The target is a lysozyme inhibitor from Aliiroseovarius sp.

Target sequence: MRIRFTAFAAACLTLAALPASADGVFSCTDRNQSLHFVFYGDGNQGGHMYMNNLQVAVLDTYRVNSISVRARVAGNTAPTEFVFNSSRQMVYVELGDTSTELCAASVRID

Starting nanobody, numbered sequentially like the target: DVQLQESGGGLVQAGGSLRLSCAASGSILNFFWIGWWRQAPGKEREFVARIIVSVLTDLADSVKGRFTISIDSAENTLALQMNRLKPEDTAVYYCFAYLAGDYWGQGTQVTVSS

Co-folded model of the target and the binder:
Amino acid sequence: MRIRFTAFAAACLTLAALPASADGVFSCTDRNQSLHFVFYGDGNQGGHMYMNNLQVAVLDTYRVNSISVRARVAGNTAPTEFVFNSSRQMVYVELGDTSTELCAASVRID
Amino acid sequence: DVQLQESGGGLVQAGGSLRLSCAASGSILNFFWIGWWRQAPGKEREFVARIIVSVLTDLADSVKGRFTISIDSAENTLALQMNRLKPEDTAVYYCFAYLAGDYWGQGTQVTVSS
Repeated sequence: MRIRFTAFAAACLTLAALPASADGVFSCTDRNQSLHFVFYGDGNQGGHMYMNNLQVAVLDTYRVNSISVRARVAGNTAPTEFVFNSSRQMVYVELGDTSTELCAASVRID
Repeated sequence: DVQLQESGGGLVQAGGSLRLSCAASGSILNFFWIGWWRQAPGKEREFVARIIVSVLTDLADSVKGRFTISIDSAENTLALQMNRLKPEDTAVYYCFAYLAGDYWGQGTQVTVSS
């Protein structure tokens, strides 16, 4: 039997409105806007982005390695890619050939 | 439902400036991205500039150093300041927003005469 984690995170994390079936959640901790990224299937079965409790994008996701998941807006070919690094607890945005720190994040995997 | 309305287009001499504005029906700060695309006669629509998650700017190489994109949160508008305009900037400029789907304005004509 596979163990599925519920979205119970202790303490100061705000996981309200997040899907119970999410396998990973990155929640920005250093922005004024509420910003959450969720992904499924160990980062290989898509995800969602939430701003201010509104689902603002559907994501295509893929796991690069044990630390990193990459995502882009589903069905959109714009060269904007999000990188979720669990070891550094950071979300990065790649715009063409530049990479920028978007936010530090509280991370729940599994 | 998001509605986008452009304004500020017109006829300008080469070397001149124009400022385009895009008014949005929902809070502009909630868009995943919002920006400008343009289409010249006989050409495909091309990216000009956008703001991603209300803070990150991305500009096409052809307009870097000449165009500036900004949000006026008090007016709930997106602006494109276009300086040192060239005849090749002549196009219909479309406001574009992404919020769980694509939204396009109707476009505003910019004509740069030499």

All structures and binding outcomes here are computed predictions, not measurements.

The first candidate changes the binder at N30I and D58E. Versus the starting design, our reference, it is probably the weaker binder. In CDR1, N30 hydrogen-bonds to target N52, which an isoleucine side chain cannot do, while D58 in CDR2 only grazes target L95. The candidate has no reliable pose, so the lost bond is only a suspect.

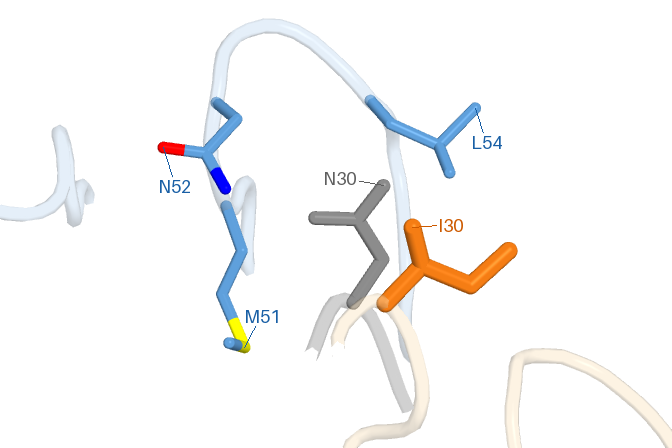
N30I overlaid on the reference pose near target M51, N52 and L54, with the old side chain gray, the new one orange and target residues blue. Each close-up shows one of several predicted models, with close polar atoms joined by dashes; some don't hold up in repeat predictions, and the text doesn't count them.

Next come S54A and D58S in CDR2. My guess is that they weaken binding greatly. The original residues only brush target Q33 and L95, respectively, and the candidate cannot be placed with confidence. Such light contacts do not explain the drop.

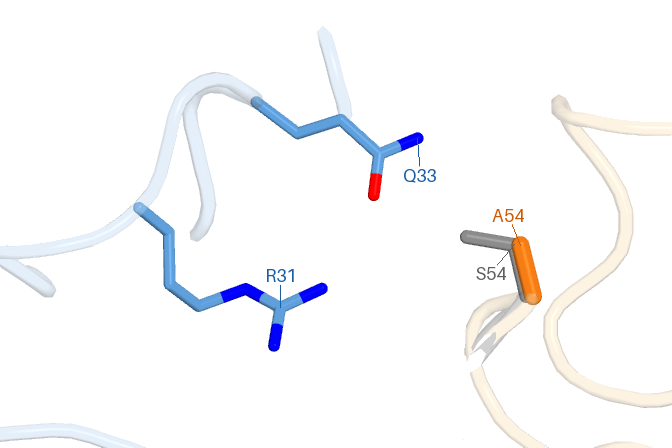
S54A overlaid on the reference pose near target R31 and Q33.

Note on L29A in CDR1: predicted binding goes down. L29 meets target Q33 through a backbone hydrogen bond, and the alanine variant has no dependable pose. Leucine's bulk may help hold the loop in shape.

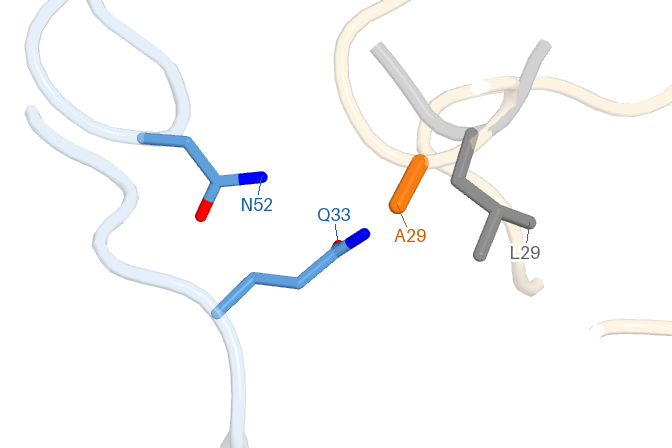
L29A beside target Q33 and N52.

Swap in L56R and Y98Q and the nanobody is expected to bind much like the reference, which stays. In CDR2, L56 lies against target V93 and L102. Arginine covers V93, L95 and T100, with hydrogen bonds to T98 and T100. In CDR3, position 98 leaves target A57 and V73 for T77, and binder F32 and W33 shed some packing. Gains and losses may cancel.

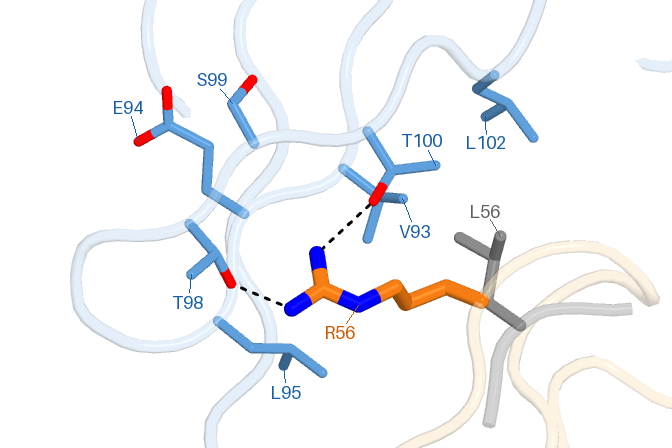
L56R among target V93, L95, T98, T100 and L102.

Introducing N30A and F31S in CDR1 will, by prediction, sharply lower binding. Alanine cannot keep the side-chain bond to target N52, and serine replaces a ring that skims target M51. With no trustworthy pose, we cannot divide the blame.

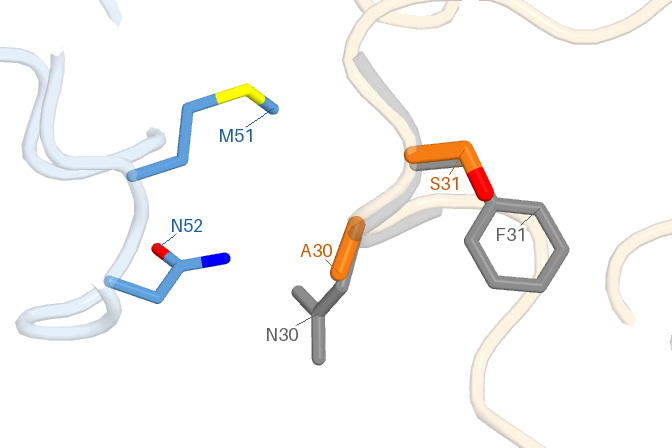
N30A and F31S overlaid on the reference pose near target M51 and N52.

Versus the reference, the W33R and Y98Q variant is probably a far weaker binder. W33 in CDR1 rests on target V73, N76 and T80, and Y98 on A57 and V73. No convincing pose remains. Since Y98Q was tolerated alongside L56R, suspicion falls on exchanging tryptophan's broad ring for a flexible, charged chain, or on losing both rings together.

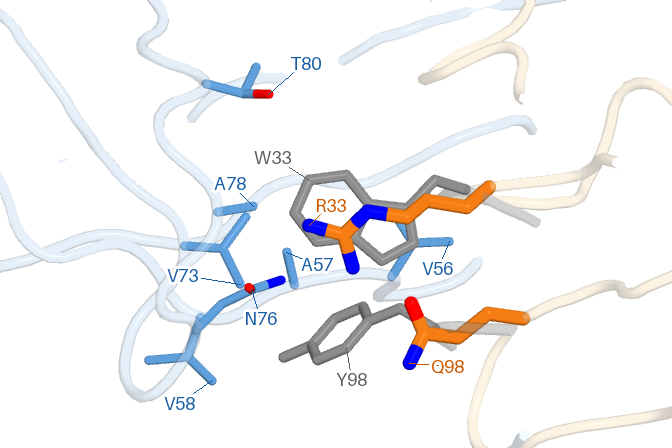
W33R and Y98Q near target A57, V73, N76 and T80.

Now take F31M and V55R. My guess is that they strengthen binding, and this candidate becomes the reference. Position 31 still just skims target M51. In CDR2, V55 hardly reaches the target, whereas R55 forms a salt bridge with target D30, hydrogen-bonds to Q33 and lies along L35 and L102. Binder V53 also takes over from L29 in making a backbone bond to Q33. Arginine's charged tip and long nonpolar stem suit this mixed surface, though the change is not tested alone.

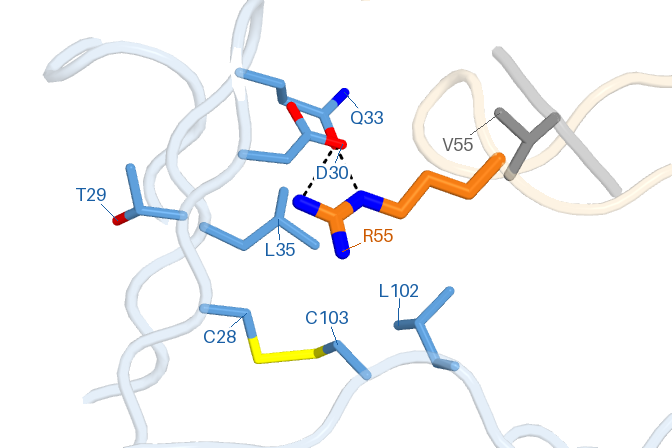
V55R among target D30, Q33, L35 and L102.

Note on F32Q with Y98F: modelled binding goes down. Binder F32 fills a hydrophobic patch of target M49, V56, V73 and F82, and glutamine keeps only M49 and V73. F98 retains target V73 and adds N76. A polar amide on that oily patch is the likelier cost.

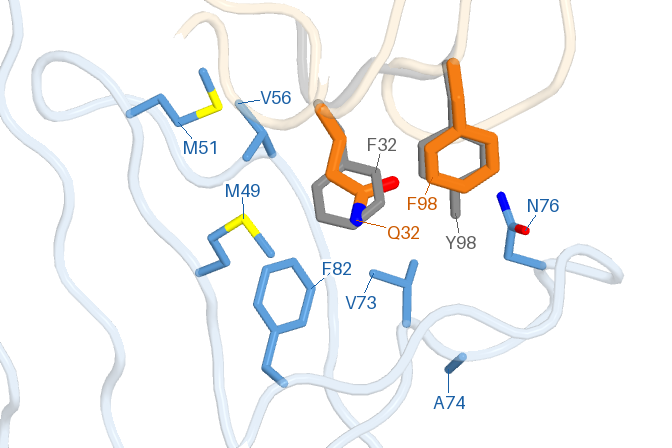
F32Q and Y98F near target M49, V56, V73, N76 and F82.

Swap in L29I and R50Q and the nanobody ends up a weaker binder in the prediction. Position 29 touches the target only lightly with either residue. In CDR2, R50 hydrogen-bonds to target T80, and the shorter glutamine seems unable to span that gap.

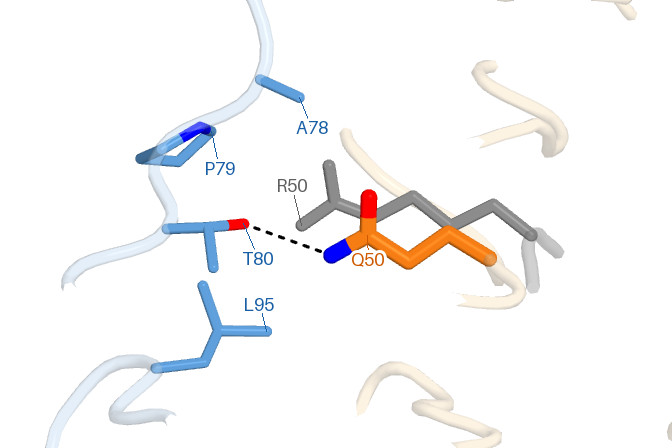
R50Q near target A78, P79, T80 and L95.

Introducing F32L is expected to raise binding, and it joins the reference. Of the four target residues that phenylalanine covers, leucine keeps only M49. Elsewhere, binder I52 gains packing on target L95 and R55 bonds to the backbone of L102, although V53 loses L35 and M49. A smaller hydrophobic residue may let CDR2 settle differently, so more contact at one position need not be better.

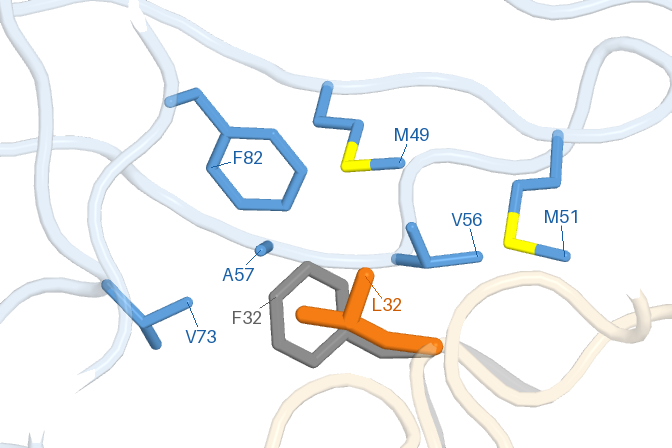
F32L facing target M49, V56, V73 and F82.

Versus the reference, the L56A variant is probably much the weaker binder. Leucine covers target V93 and L102, while alanine scarcely reaches L102. Binder V53 and R55 also lose their bonds to target Q33. A methyl group appears too small to anchor CDR2.

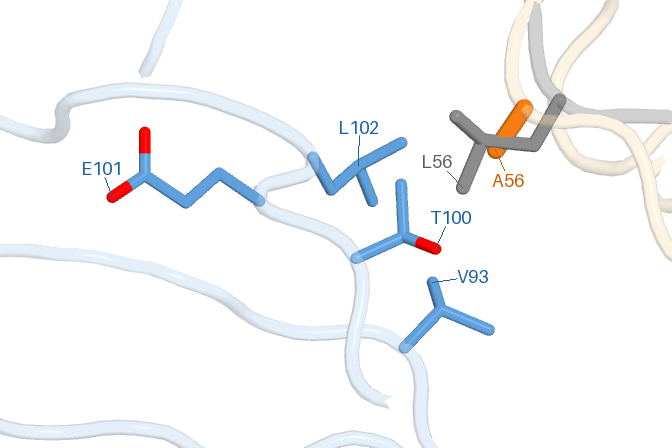
L56A near target V93, T100 and L102.

For L56P, my guess is that binding weakens severely. Proline keeps target V93 but loses L102. The same two bonds to Q33 disappear, and binder R55 comes close to the like-charged target R31. The short, rigid ring may both underfill the site and distort the loop.

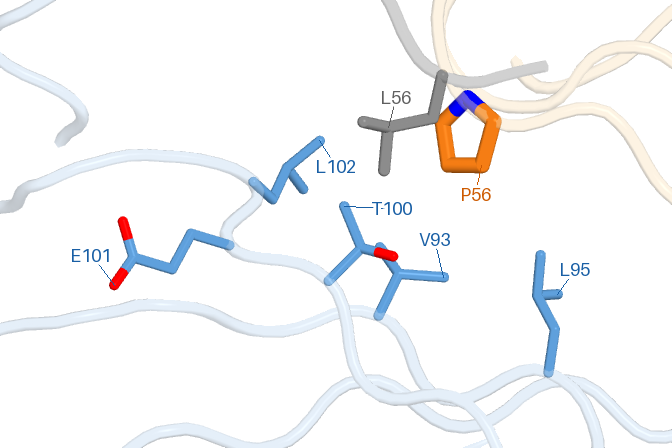
L56P near target V93, L95, T100 and L102.

Note on L32F with D58P: predicted binding falls steeply. Phenylalanine regains its broad hydrophobic contact, and P58 lies on target L95 as aspartate did, but binder I52 loses L95. The reversion undoes an earlier gain, and proline may add strain in CDR2.

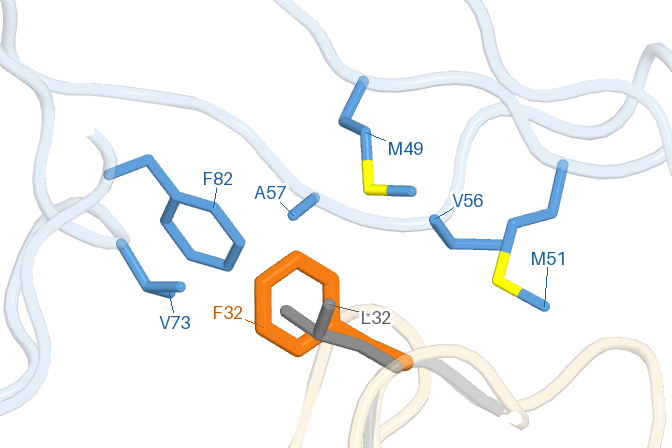
L32F facing target M49, V56, A57, V73 and F82.

Swap in L56I and L99R and we expect a stronger binder, which becomes the reference. Isoleucine keeps target V93 and L102 and adds T100. In CDR3, R99 packs against target L54 and V56 just as leucine did, presumably through its stem. The wider coverage at binder position 56 is a plausible reason, but either change could contribute.

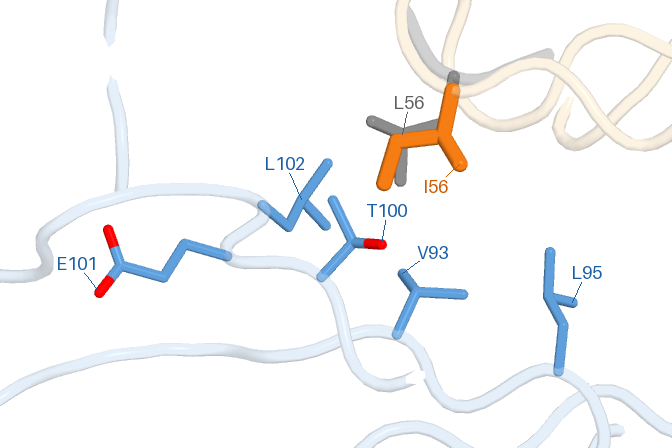
L56I among target V93, T100 and L102.

Introducing I52L in CDR2 is predicted to lower binding considerably. Leucine keeps target L95 and adds T80, yet binder V53 loses target L35 and R55 loses its bond to Q33. The two side chains are isomers, so shape presumably matters: branching next to the backbone may help position the loop.

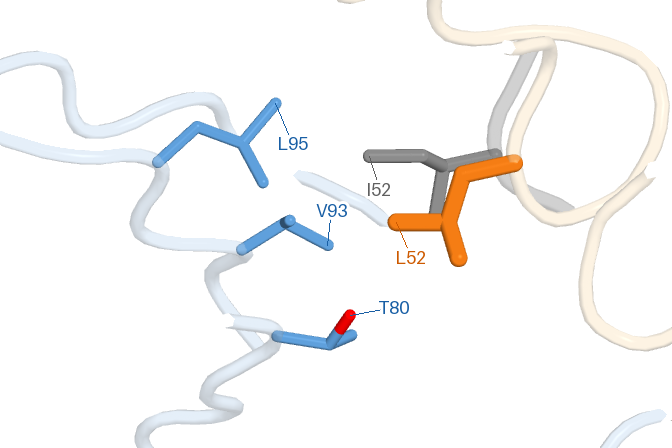
I52L near target T80, V93 and L95.

Versus the reference, the N30Q and L32P variant is probably the weaker binder. Q30 keeps contact with target N52 and L54 and bonds to the backbone at M51. P32 keeps target M49 but trades F82 for M51 and V56. Binder W33 loses target N76 and A78, and R55 its bond to the L102 backbone. Proline may shift CDR1, though the changes cannot be separated.

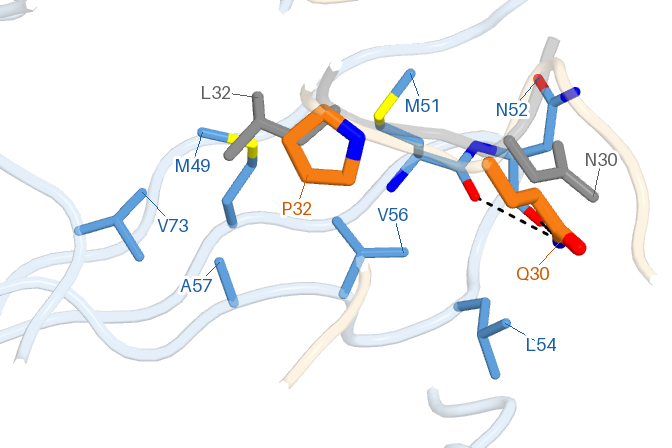
N30Q and L32P near target M49, M51, N52, L54 and V56.

The best design carries F31M, F32L, V55R, L56I and L99R. It has a confidently modelled interface and is predicted to bind far better than the start.

Final sequence: DVQLQESGGGLVQAGGSLRLSCAASGSILNMLWIGWWRQAPGKEREFVARIIVSRITDLADSVKGRFTISIDSAENTLALQMNRLKPEDTAVYYCFAYRAGDYWGQGTQVTVSS

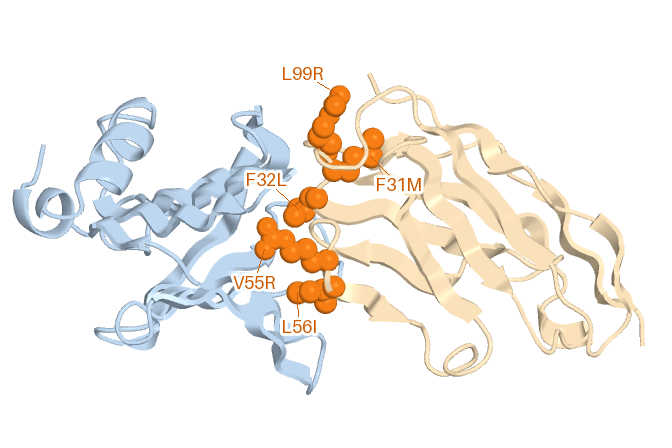
The final complex, with the target pale blue, the binder pale orange and side chains that differ from the start as orange spheres.

For this target, the predictions favor hydrophobic side chains of the right shape, with polar partners around them. In CDR1, they favor leucine over phenylalanine at 32, against target M49 and F82, and tryptophan at 33, across V73, N76, A78 and T80. Binder L29 is worth keeping, as is N30 for its bond to target N52. In CDR3, Y98 covers target V73, R99 lies on L54 and V56, and A100 pairs with the backbone of V56.

In CDR2, the predictions favor arginine at 50, reaching target T80, and isoleucine at 52, on L95, with binder V53 against target L35, M49 and L102. Arginine at 55 serves target D30, Q33 and L102 at once. Position 56 needs enough bulk to cover target V93 and its neighbors, as isoleucine provides.

The predictions argue against alanine at binder position 29, leucine at 52, and alanine or proline at 56. Less certainly, because the changes come in pairs, they disfavor glutamine or proline at 32 and replacing N30, W33, R50 or D58.